# Reading a Nanobody Interface on a YjgF-like Protein

A loop proline, flanked by a lysine and a leucine, marks the site where this nanobody meets its target, a fungal YjgF-like protein. Every complex described here is a computer model, and every binding outcome is a prediction drawn from it, not a measurement.

Target: MSSITYQNLPGPVGDCLKPLYATTAKVPVSPTTSLIYITGHIGLDLATGSLVSETPEAEFEAIFKCLDAALKHAGAARGLAQSYRLTSYLVNAEDEKTMQEVFQRLVPGHTPTWCTVLVNAINVKGMRAEITAEGAAFE

Starting binder: QLQLVESGGGLVQAGGSMRLSCAASGSIRGYTMGWHRQAPGKQRELVAAIYNDITSYDDSVKGRFTISRDNTKNTVYLQMNSLKVEDTAVYYCARIDEGRRMWDYWGQGTQVTVSS

The predicted pose of the binder on its target:
Amino acid sequence: MSSITYQNLPGPVGDCLKPLYATTAKVPVSPTTSLIYITGHIGLDLATGSLVSETPEAEFEAIFKCLDAALKHAGAARGLAQSYRLTSYLVNAEDEKTMQEVFQRLVPGHTPTWCTVLVNAINVKGMRAEITAEGAAFE
Amino acid sequence: QLQLVESGGGLVQAGGSMRLSCAASGSIRGYTMGWHRQAPGKQRELVAAIYNDITSYDDSVKGRFTISRDNTKNTVYLQMNSLKVEDTAVYYCARIDEGRRMWDYWGQGTQVTVSS
């Protein structure tokens, strides 16, 4: 049985988690299937690591692009299309519709399980959301 | 407002050693500190990070570079051994934000040039 693999995304989004956290944990559950667990992500530009907060749409797109990249890096070649569970922490309830619309645009027709909870704040000032995902990689 | 000041850069021959220092104007205890570098025409990249006694290194420097800190002096160090020409870059000290999501304080950088 293979051991759990911990990885960080190359570049600034993965680098900011070091040395304490990995971007992903890849957990083998059979010879051909691994589950992928992902650290929570806020709206960071994947290339620069800068905060993205101009609009709710841009912020969610940045979050989902980070999650998509994390899944691909861990071996889920179709990225977010291989997510089966998302958990969202939102500051404002009105942003949930935008979140859903952005996800549907990025991953048309995909219907993962999804938990959304309202919170008082994200631990980075000015952020609207933090989202984590779980996915599966198939050999 | 936290200020980070790098020192110790300069010119060194390949195979040589150099130690960089990063003096912080306030406490670095309880924060992740990191050394980044940016070679001409390249993106800035994390070289090494430290939180308490836990460290992480880029593969290109593993075994050659050592990050350390002195909390009583609020100073972070980067010991660079077996230097290569490709280590030539501006080296920046940075501190992680309170939310542990982004590097929110940066020094102005110190130039390291490795000649063959």

Residues are numbered sequentially along each chain, not by an antibody scheme. All edits are to the binder, whose starting sequence is the first running best.

## p.Ala49Tyr

Ala49 in CDR2 rests against target Lys18. What happens when its methyl group becomes an aromatic side chain?

The edit is expected to reduce affinity sharply. The design has no reliable pose from which to read contacts, though a lack of room for the ring is plausible.

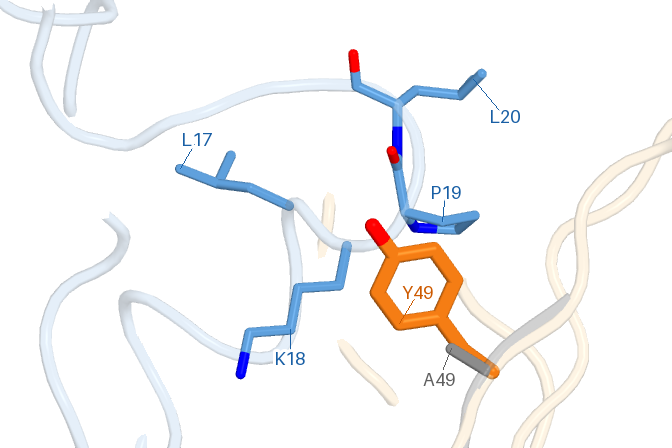
The p.Ala49Tyr variant is laid onto the earlier pose, with the old side chain gray, the new one orange, and target Leu17, Lys18, Pro19 and Leu20 blue. Only one of the repeated predictions is pictured each time, with dashes for its possible hydrogen bonds; the text goes by what most predictions agree on, which may be fewer bonds.

## p.Ile96Lys

Ile96 in CDR3 lies against target Cys16. How does a charged side chain fare in its place?

Lysine is expected to enhance affinity, and this design becomes the running best. Lys96 keeps that contact and hydrogen-bonds to the backbone of target Cys16 and Lys18. A target helix ends here, so exposed carbonyls probably welcome the ammonium group. Elsewhere, binder Gln43 gains a hydrogen bond to the backbone of target Ala47.

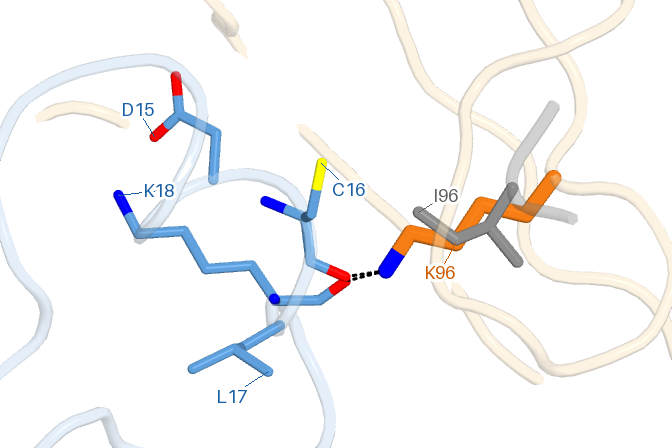
The p.Ile96Lys edit appears beside target Asp15, Cys16, Leu17 and Lys18.

## p.Ser56Phe

Ser56 in CDR2 touches target Pro19. What does a phenyl ring do here?

Affinity is expected to stay about level, so serine remains. Phe56 reaches target Lys18 as well as Pro19, but binder Tyr51 loses target Pro19 and binder Met102 loses target Leu44. The gains and losses may cancel.

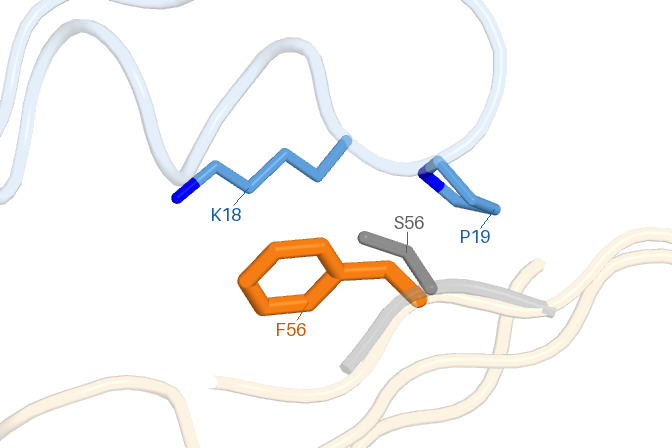
Target Lys18 and Pro19 accompany p.Ser56Phe.

## p.Tyr51Arg

Tyr51 in CDR2 leans on target Pro19 and Leu20. How does arginine compare?

It is expected to reduce affinity and is not kept. Arg51 touches the same residues, so the contacts alone do not explain the drop. An aromatic ring may suit this nonpolar patch better than a flexible, charged chain.

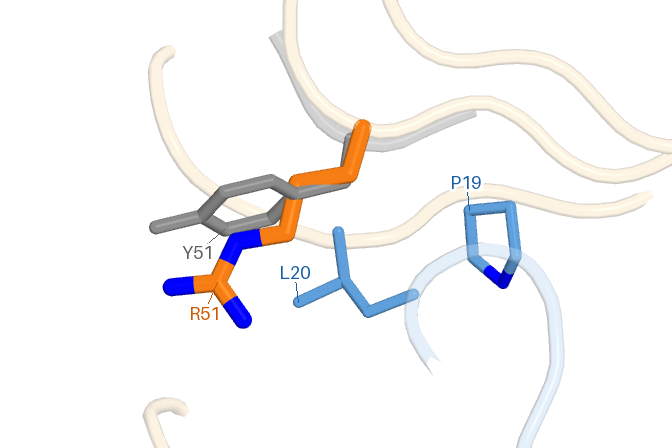
The p.Tyr51Arg edit is shown with target Pro19 and Leu20.

## p.Thr32Val and p.Tyr51Arg

Thr32 in CDR1 meets target Pro19, part of the patch that binder Tyr51 touches. What follows when valine at 32 accompanies arginine at 51?

Together they are expected to reduce affinity, and the running best stands. Val32 keeps target Pro19, Arg51 touches only target Leu20, and binder Gln43 loses its hydrogen bond. Arginine, already unfavorable alone, is the likelier cause.

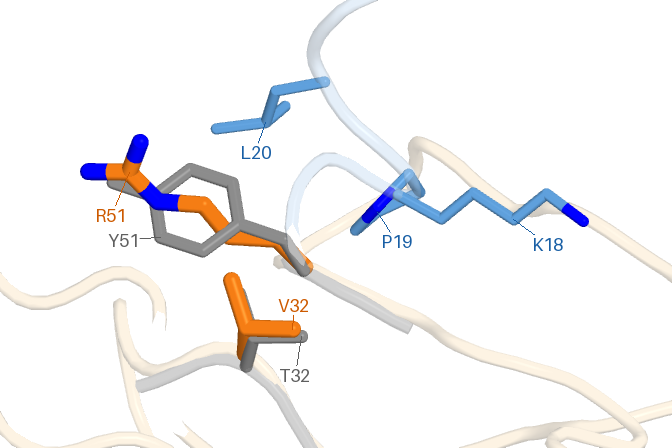
Both p.Thr32Val and p.Tyr51Arg appear with target Lys18, Pro19 and Leu20.

## p.Thr32Val and p.Thr55Ile

Binder Thr32 sits against target Pro19, which Thr55 in CDR2 only grazes. What if both give up their hydroxyl groups?

This pair is expected to enhance affinity, and both edits enter the running best. Their own contacts change little, while binder Arg100 gains target Leu20, binder Met102 gains target Val124, and binder Tyr51 loses target Pro19. Less polarity near the proline may help, but neither edit can be credited alone.

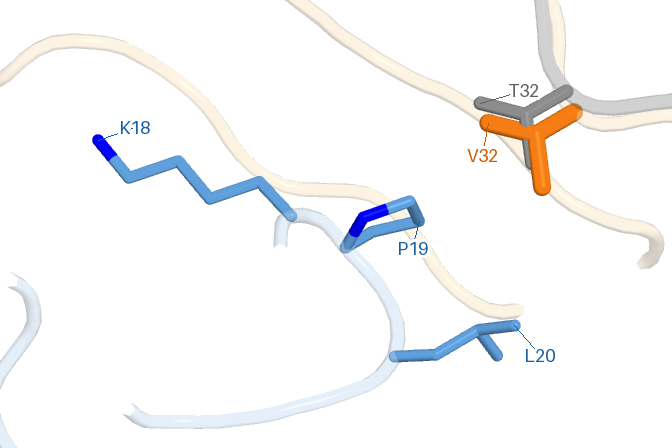
The p.Thr32Val edit sits near target Lys18, Pro19 and Leu20.

## p.Arg101Gly

Arg101 in CDR3 touches target Val124 and forms a salt bridge with target Glu130. What comes of removing its side chain?

Doing so is expected to reduce affinity greatly, so arginine stays. Gly101 merely brushes target Cys16. Binder Arg100 leaves target Leu20 and takes over the salt bridge, apparently an inadequate replacement. Glycine may also loosen the loop.

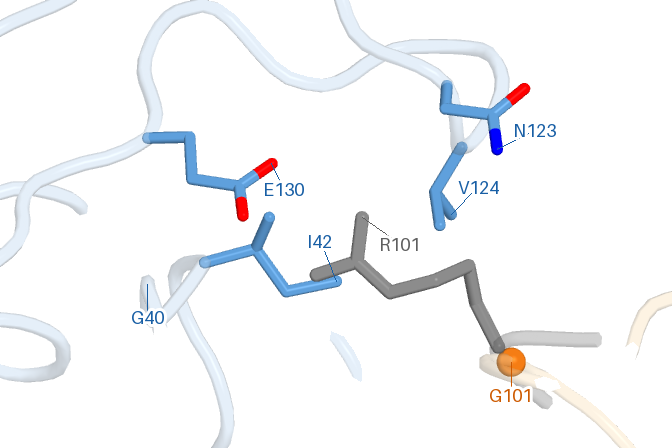
Target Gly40, Ile42, Asn123, Val124 and Glu130 are drawn around p.Arg101Gly.

## p.Arg29Thr

Arg29 in CDR1 has no consistent contact with the target. Does threonine make a difference?

Little change in affinity is expected, and the edit is set aside. Thr29 also makes no lasting contact, which probably explains the result, although binder Arg100 loses target Leu20.

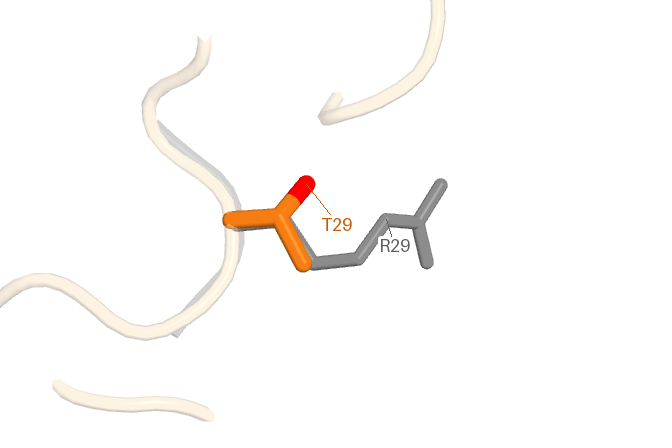
The p.Arg29Thr edit has no target residue near enough to draw.

## p.Ser56Tyr and p.Lys96Leu

Binder Ser56 now touches target Lys18 and Pro19, while binder Lys96 hydrogen-bonds to the target backbone. How do tyrosine and leucine serve in their places?

The combination is expected to reduce affinity steeply and is dropped. Tyr56 adds a hydrogen bond to target Lys18, but Leu96 only rests on target Cys16, and several other CDR3 contacts disappear. The lost backbone bonds are a likely cause, though the edits are not separated here.

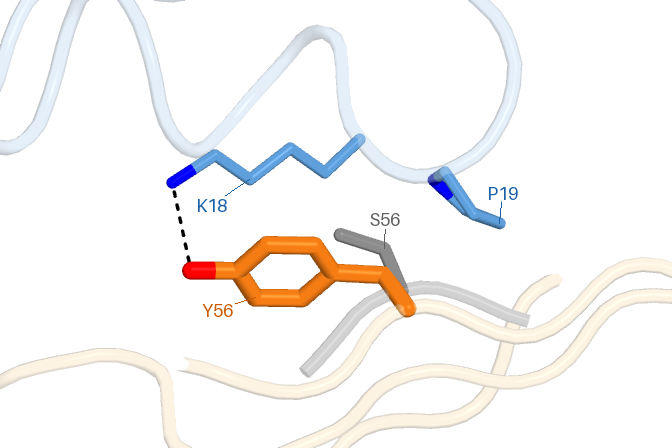
The p.Ser56Tyr edit is drawn with target Lys18 and Pro19.

## p.Ser56Tyr and p.Lys96Met

Binder Ser56, beside target Lys18 and Pro19, again becomes tyrosine. What if the backbone-bonding Lys96 becomes methionine, which is similarly long and unbranched?

These edits are also expected to reduce affinity greatly, and neither is kept. Tyr56 again bonds to target Lys18, and binder Trp103 bonds to the backbone of target Asp15. Met96 touches target Cys16 but has no side-chain donor, suggesting that lysine's shape is not enough.

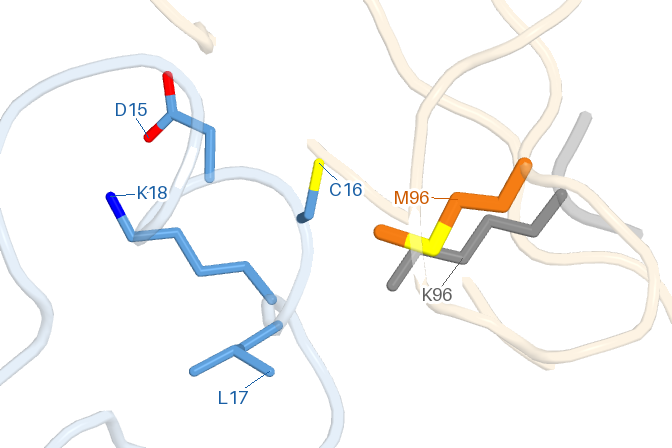
Target Asp15, Cys16, Leu17 and Lys18 frame p.Lys96Met.

## p.Lys96Ile

Binder Lys96 bonds to the backbone of target Cys16 and Lys18. What does restoring isoleucine do, with binder Ser56 untouched?

On its own, this edit is expected to reduce affinity markedly, so lysine stays. Ile96 touches target Cys16 without hydrogen bonding. Leucine, methionine and isoleucine all share this deficit, which points to a need for lysine's charged donor group.

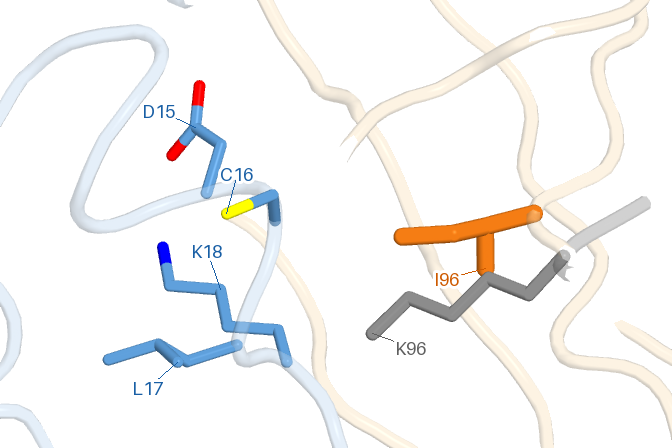
The p.Lys96Ile edit appears with target Asp15, Cys16, Leu17 and Lys18.

## p.Gly99Tyr and p.Arg100Asn

In CDR3, Gly99 skims target Asn123 and Arg100 lies on target Leu20. What results from enlarging one and shortening the other?

The pair is expected to enhance affinity and joins the running best. Tyr99 settles against target Asn123, while Asn100 hardly reaches target Leu20. Binder Arg101 gains a hydrogen bond to target Asn123, and binder Met102 adds target Cys16. Fuller engagement of that asparagine may explain the gain, though each edit's share is unknown.

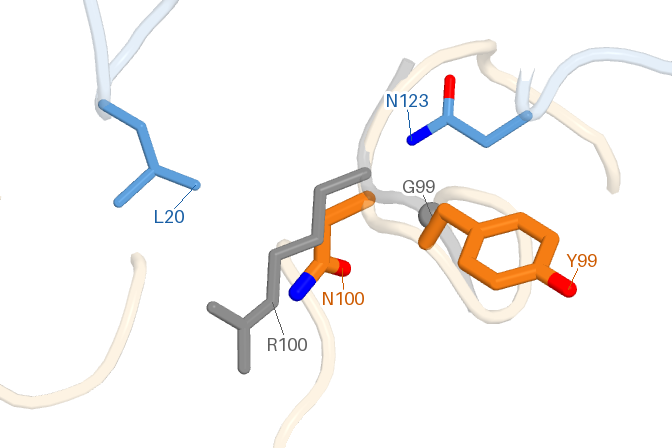
Target Leu20 and Asn123 are shown with p.Gly99Tyr and p.Arg100Asn.

## p.Tyr99Thr

Binder Tyr99 rests on target Asn123. How does a small polar side chain compare?

Expected affinity is essentially unchanged, and tyrosine is retained. Thr99 keeps the contact and hydrogen-bonds to the same residue's backbone, perhaps offsetting the missing ring.

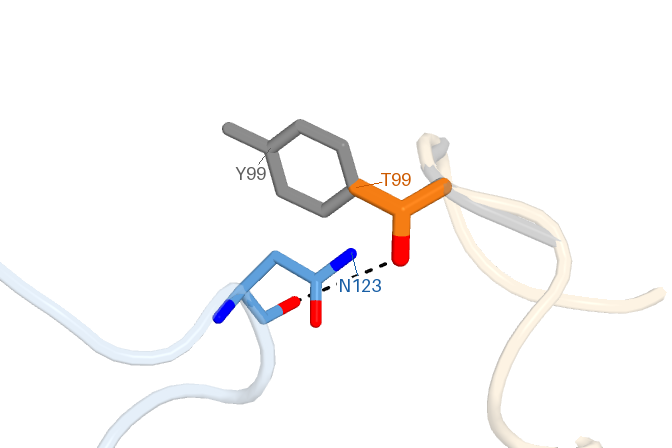
The p.Tyr99Thr edit is pictured beside target Asn123.

## p.Val32Gln and p.Trp103Lys

Binder Val32 touches target Pro19 and Leu20, while Trp103 in CDR3 lightly brushes target Asp15, Cys16 and Lys18. What happens when both become more polar?

The change is expected to reduce affinity severely and is not carried forward. Gln32 keeps only target Leu20, Lys103 finds no stable partner, and binder Lys96 loses its backbone bonds. That indirect loss may matter most, and either edit could cause it.

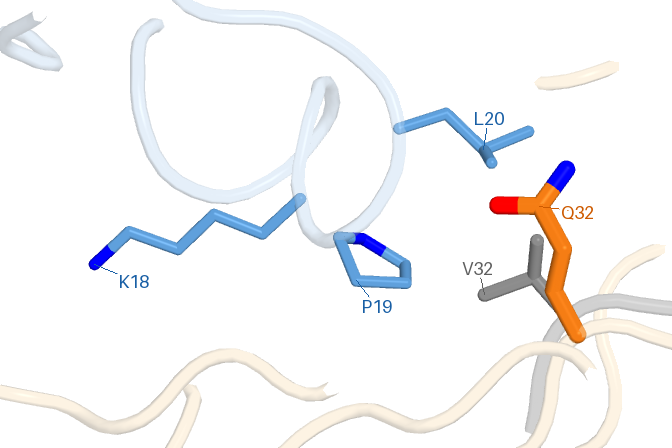
Target Lys18, Pro19 and Leu20 appear with p.Val32Gln.

## p.Met102Phe

Met102 in CDR3 nestles among target Cys16, Leu44, Leu51 and Val124. How does this hydrophobic cluster receive a ring?

Phenylalanine is expected to reduce affinity, so methionine remains. Phe102 retains only target Leu44 and Leu51, probably because a rigid ring cannot follow the surface as a flexible chain does.

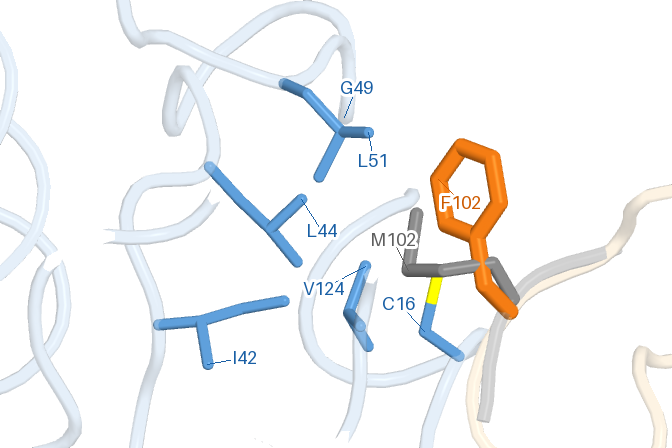
The p.Met102Phe edit lies among target Cys16, Ile42, Leu44, Gly49, Leu51 and Val124.

## p.Val32Leu

Binder Val32 lies against target Pro19 and Leu20. What does one more carbon do?

It is expected to reduce affinity by a wide margin, and valine stays. Leu32 keeps the same partners, but binder Ser56 loses contact with target Lys18, and binder Lys96 loses its bond to that residue's backbone. The extra bulk may shift the binder against the loop.

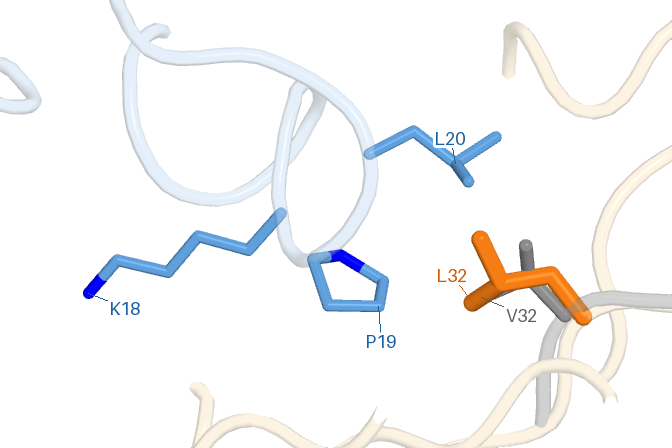
The p.Val32Leu edit is shown against target Lys18, Pro19 and Leu20.

## What the target asks of a binder

The best design overall carries p.Thr32Val, p.Thr55Ile, p.Ile96Lys, p.Gly99Tyr and p.Arg100Asn, which together are expected to enhance affinity greatly over the start.

Final binder: QLQLVESGGGLVQAGGSMRLSCAASGSIRGYVMGWHRQAPGKQRELVAAIYNDIISYDDSVKGRFTISRDNTKNTVYLQMNSLKVEDTAVYYCARKDEYNRMWDYWGQGTQVTVSS

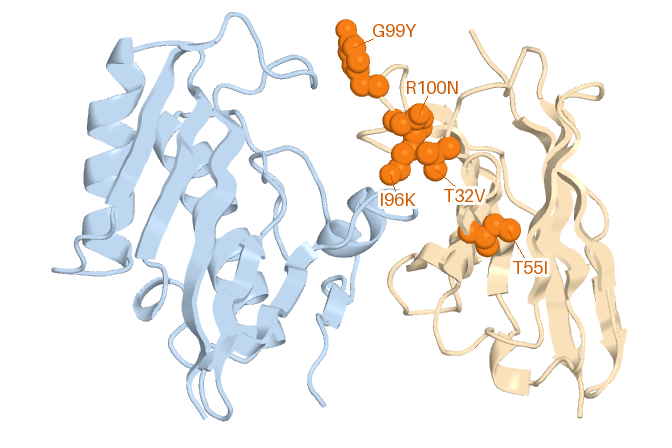
The whole final complex shows the target in pale blue and the binder in pale orange, with side chains that differ from the start as orange spheres.

The predictions favor an interface anchored by CDR3: lysine at 96 bonding to the backbone of target Cys16 and Lys18, arginine at 101 pairing with target Glu130, and flexible methionine at 102 in the hydrophobic cluster. Either tyrosine or threonine at binder position 99 suits target Asn123.

Around target Pro19 and Leu20, they favor compact valine at binder position 32, small alanine at 49 and aromatic tyrosine at 51. They argue against extra bulk at 32 or 49, arginine at 51, a nonpolar side chain at 96, glycine at 101 and a phenyl ring at 102.